# Editing an antibody against a DUF961 domain-containing protein

The target was a DUF961 domain-containing protein from Collinsella: MAYKLDLNGHRFFLAGNSIAYEYDRATNQRTDKIEGVRFDVVDLQNGYEHLNVLVAGAPTLLFDPDNDEIPTGTEVVFTNLNARPYVGRNGRIAVTASADACRLANQQRGKE

The starting antibody Fv, numbered sequentially along each chain, was: VH: QVQLQQSGPGLVKPSGTLSLTCAVSGASITRGQYLSWVRQSPGRGLEWIGGILVGGNTYYSPSLKSRVTMSVDQPKNQFSLHLTSVTAADTAVYYCARTFQQITYWGQGTLVTVSS VL: DIQLTQSPSSLSVSVGDRVTITCRASQAINSALAWYQQKPGKAPKLLLYAASVLQSGVPSRFSGSGSGTDFTLTISSLQPEDFATYYCQHYNAEWFFGGGTKVEIK

Folding the sequences together gives this model.
């Protein structure tokens, strides 16, 4: 049985976003094939721990990581957030997370 | 409101080069946006030509890769498509598209006819 | 290479009918699937992305479901302005389109 983290009602502040690339398991090297976008968020209801959330598909960012400064307190909302713990390679507990979408909490989509 | 306005010739001679430009208004082209070209014909439906991840890689359809070039002109807020060695099979309506924050906007479309 | 197979290729329906269109991917694509509406002479218009997320300004009679390989677009009660061709799309860096479903007046 796989454990899931119950994150219902949690609030997340955006700390960063980046393009996620696929890795070739045979070579252990990053390819140029896009897996999605990773959102680095701070979970306000979990001691401000960071959560890295993968949104598969279209390679678009909320902020330009090279030129934009993300305002403190920028809240995001995920669609169908799924998070579960696992034991990492170093033997420590880590969290893998994914979602179907990510948007700014107080912004209508498509407006800039 | 973000808008994409296409420009370029609608008639191209066989063996020539198809060249189209897409001007973006209402937003700046910045890193993390995806800029795409798609074409549509009665026999092929919607066919992706390629896309540019601004600040990242450019990707081309495998079937067109040998003949296609795409570019971004950030100062002019435009991106472009060039398709070389065209034949009648390249006759189609060509669309540009911009994806940002998971929202895709499309240009108005340009009918390009390849004819003598 | 990913292929998207839409069914049916066309529908003849009346205003008020419930319309269901399916899209099947040749391999798993998670929820990275969009639906577009296109009317003659116009560019495609985004209806849904991430399989089920309704684009702003799209009427709530449109809905989407599915994940993995099998996806569905539903129009709960067809309106006169909904006669159009509908396309599914898988998006990543490469884009893949279904063959389309033409929804026509009966």
């Amino acid at each position: 049985m796989a454990y899931k983290l119950d994150l219902n009602g949690h609030r997340f502040f955006l700390a960063g976003n980046s393009i996620a690339y696929e890795y070739d398991r045979a070579t252990n090297q990053r390819t140029d094939k896009i897996e999605g976008v990773r959102f680095d968020v701070v979970d306000l209801q979990n001691g401000y721990e960071h959560l890295n959330v993968l949104v598969a598909g279209a390679p678009t960012l909320l902020f330009d990581p090279d030129n934009d400064e993300i305002p403190t307190g920028t809240e995001v909302v995920f669609t169908n957030l799924n998070a579960r713990p696992y034991v990492g390679r170093n033997g420590r507990i880590a969290v893998t997370a994914s979602a179907d979408a990510c948007r700014l909490a107080n912004q209508q989509r498509g407006k800039e | 409101q973000v808008q994409l306005q296409q420009s370029g010739p609608g008639l191209v001679k066989p063996s020539g080069t198809l060249s189209l430009t897409c001007a973006v208004s209402g937003a700046s082209i910045t890193r993390g946006q995806y800029l795409s070209w798609v074409r549509q014909s009665p026999g092929r439906g919607l066919e992706w030509i390629g896309g540019i991840l601004v600040g990242g890689n450019t990707y081309y359809s495998p079937s067109l890769k040998s003949r296609v070039t795409m570019s971004v002109d950030q100062p002019k807020n435009q991106f472009s498509l060039h398709l070389t060695s065209v034949t009648a099979a390249d006759t189609a309506v060509y669309y540009c598209a911009r994806t940002f924050q998971q929202i895709t906007y499309w240009g108005q479309g340009t009918l390009v006819t390849v004819s003598s | 290479d990913i292929q998207l197979t839409q069914s049916p290729s066309s529908l003849s329906v009346s205003v008020g009918d419930r319309v269901t269109i399916t899209c099947r991917a040749s391999q798993a694509i998670n929820s990275a699937l969009a639906w577009y509406q296109q009317k003659p002479g116009k560019a495609p218009k985004l209806l849904l992305y991430a399989a089920s997320v309704l684009q702003s300004g799209v009427p709530s009679r449109f809905s989407g479901s599915g994940s993995g390989t099998d996806f569905t677009l539903t129009i709960s009660s067809l309106q006169p302005e909904d006669f159009a061709t509908y396309y599914c799309q898988h998006y990543n860096a490469e884009w893949f389109f279904g063959g389309g479903t033409k929804v026509e007046i009966k």

Every structure and every effect on binding described here came from computation, not experiment.

## Heavy CDR1 and the light chain

The first mutant paired heavy Tyr34Lys with light Tyr49Glu, and it ranked worse than the starting design. Heavy Tyr34 had rested against the target's Pro59, whereas lysine only grazed Pro59 and Thr60. Light position 49, in the framework, made little contact either way. Aromatic rings stack well on proline, so I suspect the heavy edit, though the pair could not establish that.

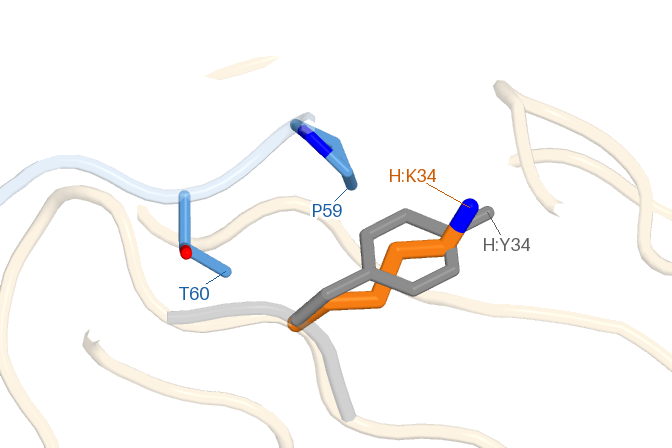
Heavy Tyr34Lys beside target Pro59 and Thr60, with the old side chain gray, the new one orange and target residues blue. Throughout, dashed lines are the polar contacts of just the one model drawn; the discussion ignores those that don't recur across predictions.

With heavy Tyr34Asp alone, predicted affinity decreased sharply. The complex could no longer be modelled with confidence. A short, charged side chain was probably a poor substitute for a ring covering the target's Pro59.

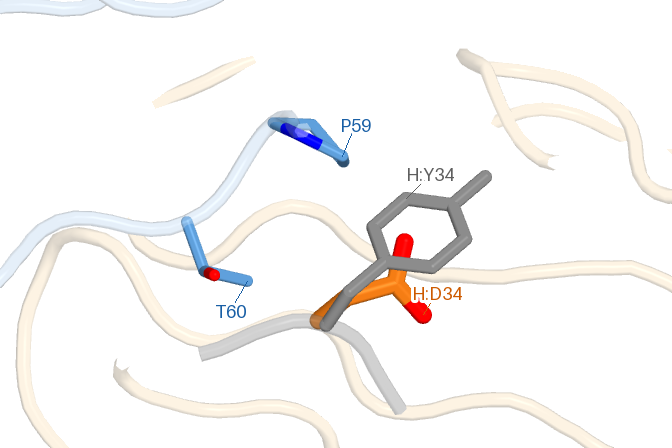
Heavy Tyr34Asp with target Pro59 and Thr60.

Light Asn30Ser, in CDR1, made the modelled interaction stronger. Asparagine had only brushed the target's Ala56, while serine settled against it, although light Tyr91 lost contact with target Gly57. The smaller side chain may simply have fitted better. This became the working design.

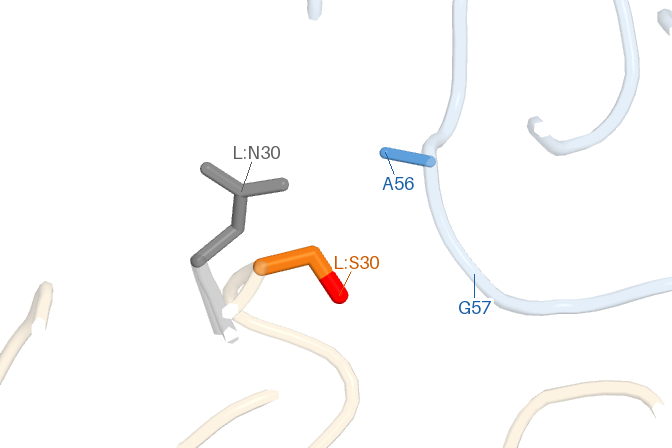
Light Asn30Ser with target Ala56 and Gly57.

## Heavy CDR3 and neighbouring loops

Heavy Gln102Glu with light Ala93Ser was expected to hurt binding. The glutamine had touched the target's Ala58 and hydrogen-bonded to the backbone of its Asp100. Glutamate kept neither contact, bonding through its own backbone to target Thr60 instead. Its side chain cannot donate a hydrogen bond and may have been repelled by Asp100. Light Ser93 gained packing and a hydrogen bond at target Ile34, but light Asn92 stopped packing there.

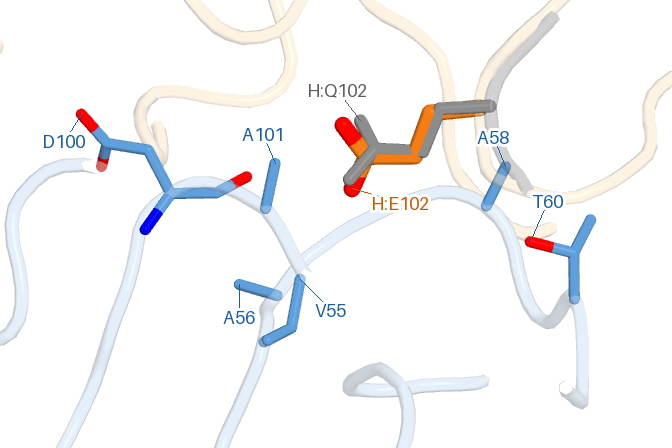
Heavy Gln102Glu among target residues including Ala58, Thr60 and Asp100.

Heavy Ile103His was inferior to the working design by the score. Isoleucine had lain against the target's Gly110; histidine added a bond to that backbone and reached Arg109. Elsewhere, however, heavy Arg31 lost its salt bridge to target Asp64, heavy Phe100 left target Leu62, and heavy Gln102 lost its bond to target Asp100. The local gain apparently cost too much.

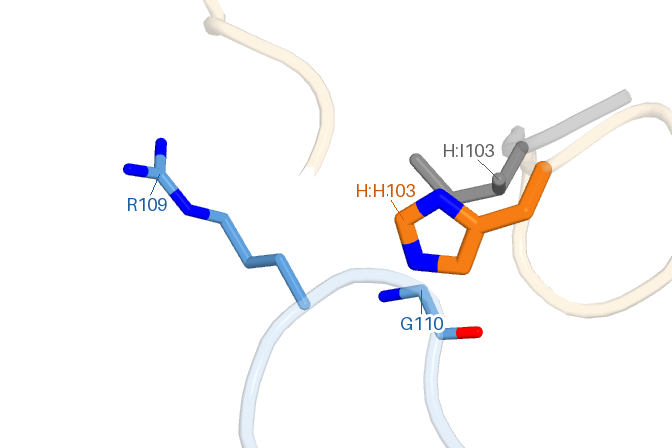
Heavy Ile103His with target Arg109 and Gly110.

Combining heavy Gln33Lys with light Glu94Tyr weakened the modelled interaction. Heavy position 33 only skimmed the target's Thr60 before and after, and light position 94 never made steady contact, so neither explained the result directly. Heavy CDR3 rearranged its contacts, and heavy Tyr59 lost its hold on target Asp32.

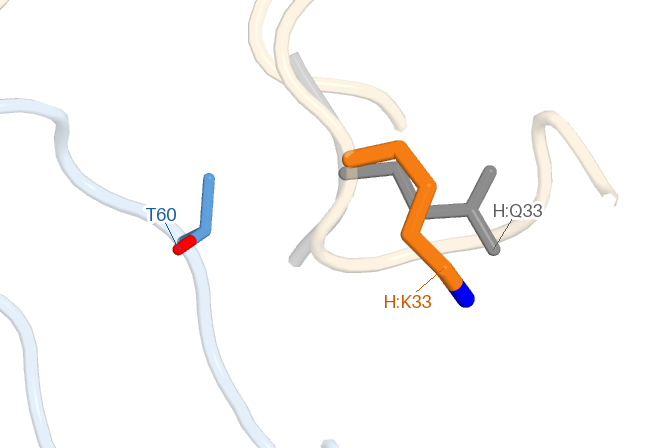
Heavy Gln33Lys beside target Thr60.

The mutant carrying heavy Phe100Trp and light Ala32Thr ranked worse. Phenylalanine had touched the target's Leu62 and Glu112, while tryptophan spread across Leu61, Leu62 and Phe63. Light Thr32 pressed more closely on target Ala56 and Gly57 than alanine had. Yet heavy Gln102 and light Ser31 both lost their hydrogen bonds to target Asp100, so the added bulk may have displaced useful polar contacts.

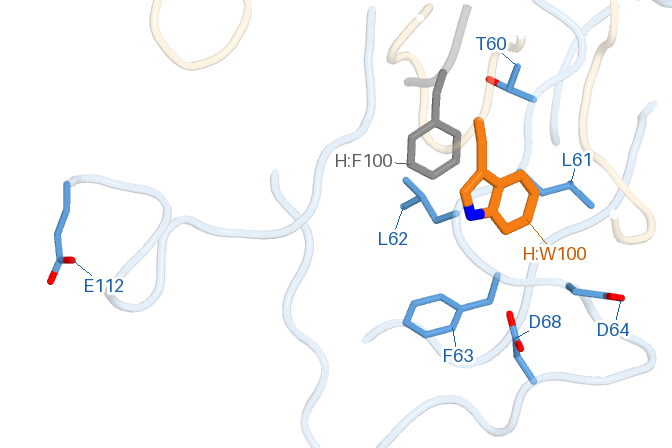
Heavy Phe100Trp among target residues including Leu61, Leu62, Phe63 and Glu112.

## The CDR2 loops and their surroundings

Predicted affinity decreased greatly with heavy Leu53Val and light Ser30Val. Heavy Leu53 had reached the target's Ile19 and Pro59; the shorter valine kept Pro59 but exchanged Ile19 for Ile34. Light Val30 still sat against target Ala56, now with a branched side chain. Either lost reach or added bulk could have mattered, though these modest contact changes did not explain so large a drop.

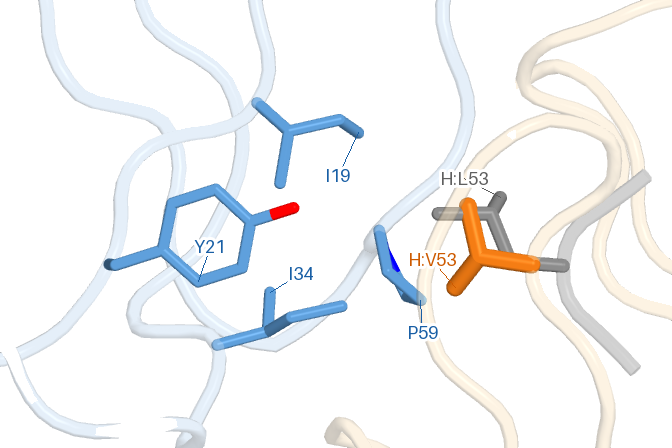
Heavy Leu53Val with target Ile19, Tyr21, Ile34 and Pro59.

Heavy Tyr34Gly, Leu53Arg and Ile103Glu, together with light Asn92Ser, ranked far worse. No reliable binding arrangement emerged. The edits had stripped the ring from target Pro59, put charges where nonpolar side chains met target Ile19 and Gly110, and shortened a residue bonded to the backbone of target Ile34. Their effects could not be separated.

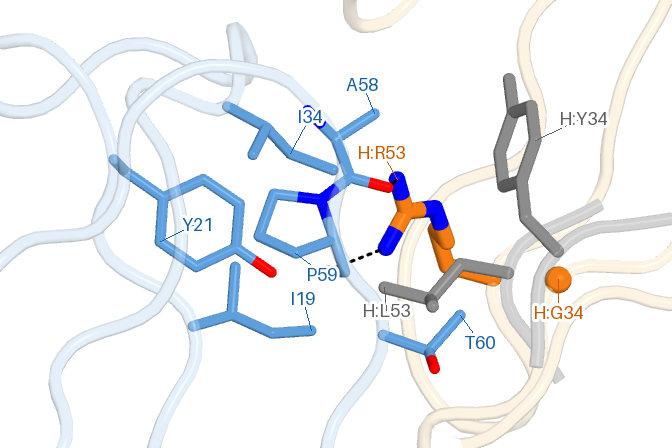
Heavy Leu53Arg and Tyr34Gly among target residues including Ile19, Ile34 and Pro59.

The modelled interaction became much weaker with heavy Arg31Ala, Tyr59Leu, Arg98Gln and Phe100His. The antibody's placement was uncertain here too. Heavy Arg31 had formed salt bridges with the target's Asp64 and Asp66, and heavy Arg98 with its Glu112, which neutral replacements could not do. The rings that had met target Asp32, Ile34 and Leu62 were replaced at the same time, so no single cause stood out.

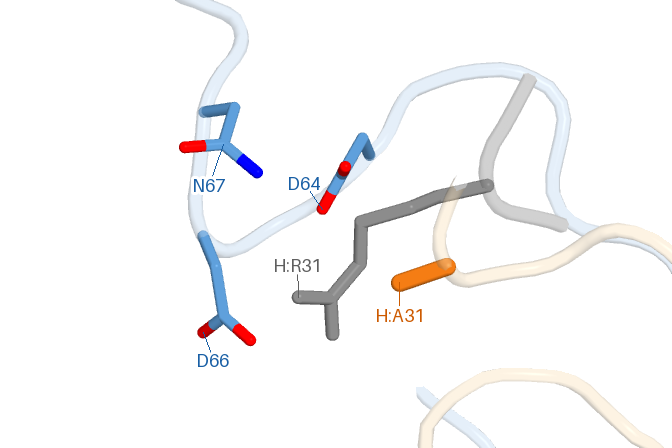
Heavy Arg31Ala with target Asp64, Asp66 and Asn67.

Heavy Tyr59Ile with light Ser52Thr was expected to hurt binding badly. It gave no dependable model of the complex. The tyrosine had lain against the target's Asp32 and Ile34 and bonded to the Asp32 backbone, whereas light Ser52 had only grazed target Asn80. Isoleucine, like leucine before it, lacked both ring and hydroxyl, making the heavy edit the likelier cause.

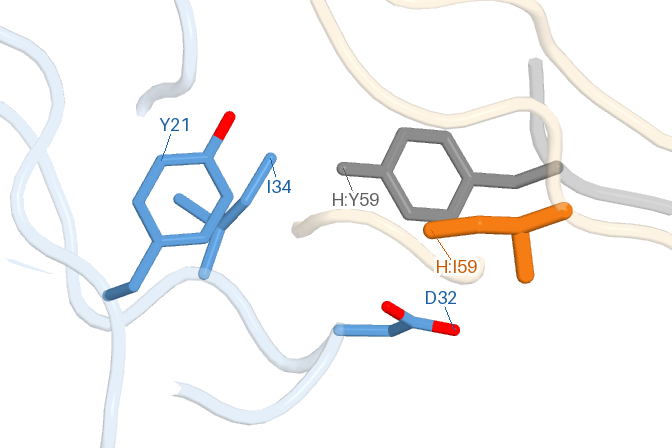
Heavy Tyr59Ile with target Tyr21, Asp32 and Ile34.

Light Ala50Asn, on its own, was far inferior by the score. Alanine had fitted against the target's Asp100, and with asparagine the complex could not be placed confidently. I infer that there was little room beyond a methyl group, even for an amide that might bond to aspartate.

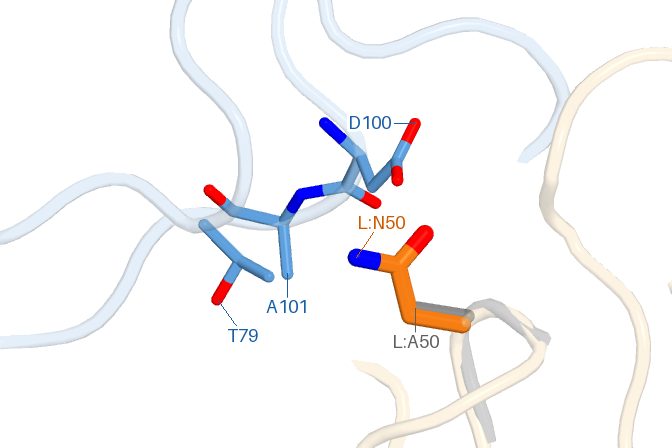
Light Ala50Asn, laid onto the earlier design's pose, with target Thr79, Asp100 and Ala101.

## Where the CDR1 and CDR3 loops meet the target

With heavy Gln102Asn and light Ser30Gly, Ser31Ala and Ala93Ser, predicted affinity increased. The antibody shifted on the target, and the shorter amide at heavy 102 bonded to the backbone of target Cys102 instead of Asp100. Light Gly30 gave up steady contact, light Ala31 kept the packing on target Asp100 without serine's hydrogen bond, and light Ser93 met target Ile34.

In this arrangement heavy Phe100 gained target Leu61, heavy Gln101 bonded to the backbone of target Leu62, and heavy Asn57 reached target Asp32. Heavy Gly32 lost its backbone bond to target Leu61, and heavy Arg98 its salt bridge. Smaller side chains may have allowed the shift, but no edit could be credited alone. All four entered the working design.

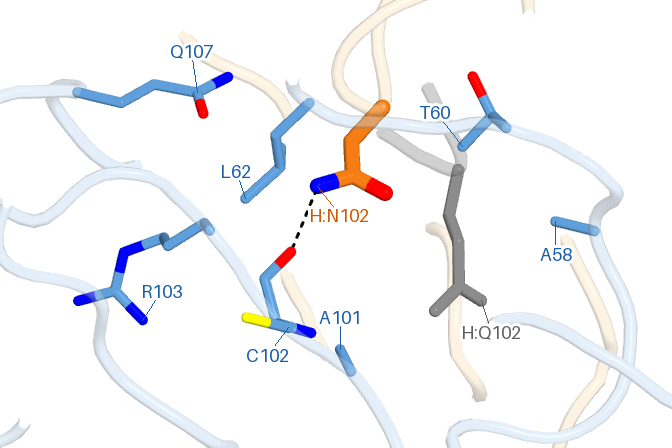
Heavy Gln102Asn among target residues including Ala58, Thr60 and Cys102.

Heavy Gln33Lys with heavy Asn102Glu made the modelled interaction far weaker. Lysine only brushed the target's Thr60, while glutamate lay against target Ala58 and Ala101 without the bond to Cys102. The antibody shifted again, restoring the heavy Gly32 and Arg98 interactions but breaking the bond from heavy Gln101 to target Leu62. Both mutants with glutamate at heavy 102 had now fared worse, suggesting a preference for a neutral amide, though neither isolated it.

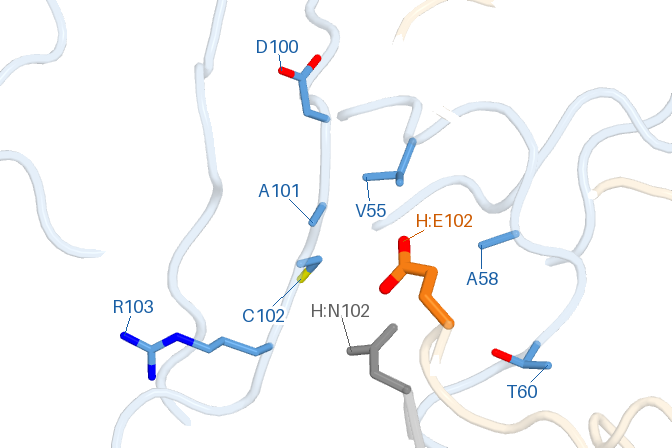
Heavy Asn102Glu among target residues including Ala58, Asp100, Ala101 and Cys102.

Heavy Arg31Lys with light Tyr91Ala ranked better. Lysine preserved the salt bridge to the target's Asp66 while giving up contact with Asp64. Light Tyr91 had rested on target Gly57 and Ala58; alanine stayed on Ala58 and added a backbone-to-backbone hydrogen bond there. Removing the ring may have let the main chains approach, although the edits were not tested separately. Both joined the working design.

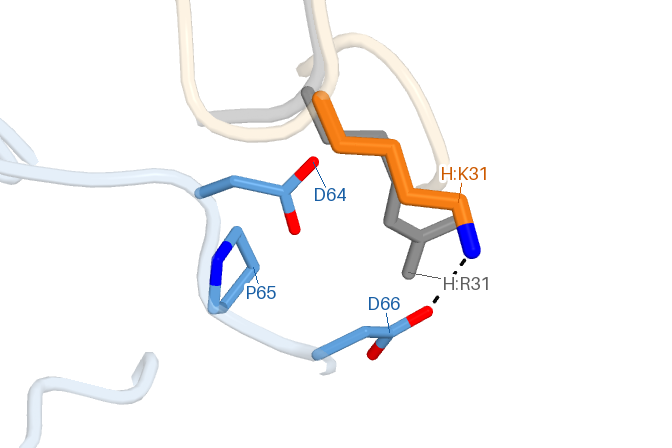
Heavy Arg31Lys with target Asp64, Pro65 and Asp66.

Predicted affinity decreased steeply with heavy Tyr34Asp and Phe100Tyr plus light Ala32Ser and Val53Thr. No trustworthy complex emerged. The edits put hydroxyls where heavy Phe100 had covered target Leu61 to Phe63, light Ala32 had skimmed target Ala56 and Gly57, and light Val53 had touched target Thr79. But heavy Tyr34Asp had been very damaging alone, so it might have accounted for the result.

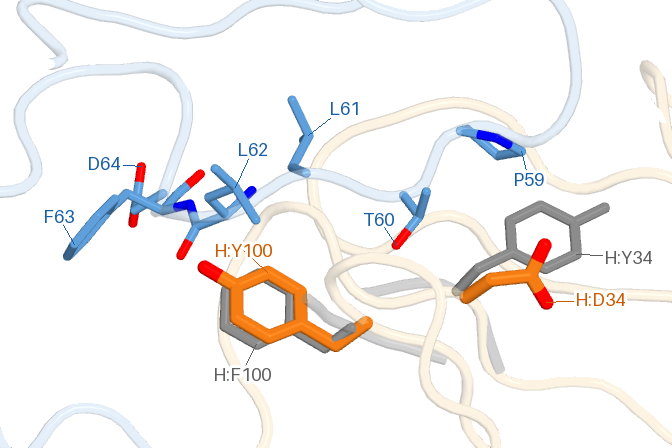
Heavy Phe100Tyr and Tyr34Asp, laid onto the earlier design's pose, with target residues including Pro59, Leu61, Leu62 and Phe63.

## What the target wants

The best design carried heavy Arg31Lys and Gln102Asn, with light Asn30Gly, Ser31Ala, Tyr91Ala and Ala93Ser. It ranked far better than the start, and its interface was predicted with confidence.

Its sequence was: VH: QVQLQQSGPGLVKPSGTLSLTCAVSGASITKGQYLSWVRQSPGRGLEWIGGILVGGNTYYSPSLKSRVTMSVDQPKNQFSLHLTSVTAADTAVYYCARTFQNITYWGQGTLVTVSS VL: DIQLTQSPSSLSVSVGDRVTITCRASQAIGAALAWYQQKPGKAPKLLLYAASVLQSGVPSRFSGSGSGTDFTLTISSLQPEDFATYYCQHANSEWFFGGGTKVEIK

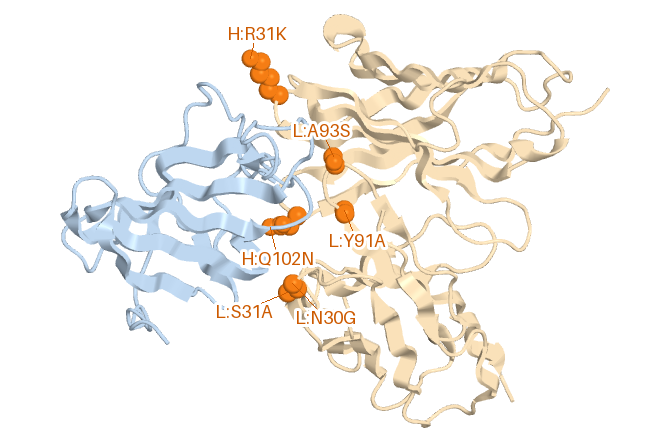
The whole final complex, with the target pale blue, the binder pale orange and side chains differing from the start as orange spheres.

The predictions favored a binder that followed the target's loop from Ala58 to Asp66. Light Ala91 bonded to the Ala58 backbone, heavy Tyr34 covered Pro59, heavy Phe100 lay across Leu61 to Phe63, heavy Gln101 bonded to that stretch's backbone, and a positive side chain at heavy 31 paired with Asp66. Around that loop, they favored heavy Leu53 against target Ile19, heavy Tyr59 against target Asp32 and Ile34, and a neutral amide at heavy 102 bonded to the backbone of target Cys102.

On the light chain, the predictions favored small residues at positions 30, 31, 50 and 91. The clearest things to avoid, each tested alone, were aspartate at heavy 34, asparagine at light 50 and, less severely, histidine at heavy 103. Combined edits also argued against glutamate at heavy 102, aliphatic replacements for heavy Tyr59, and extra bulk that gained contacts at the expense of neighbouring hydrogen bonds.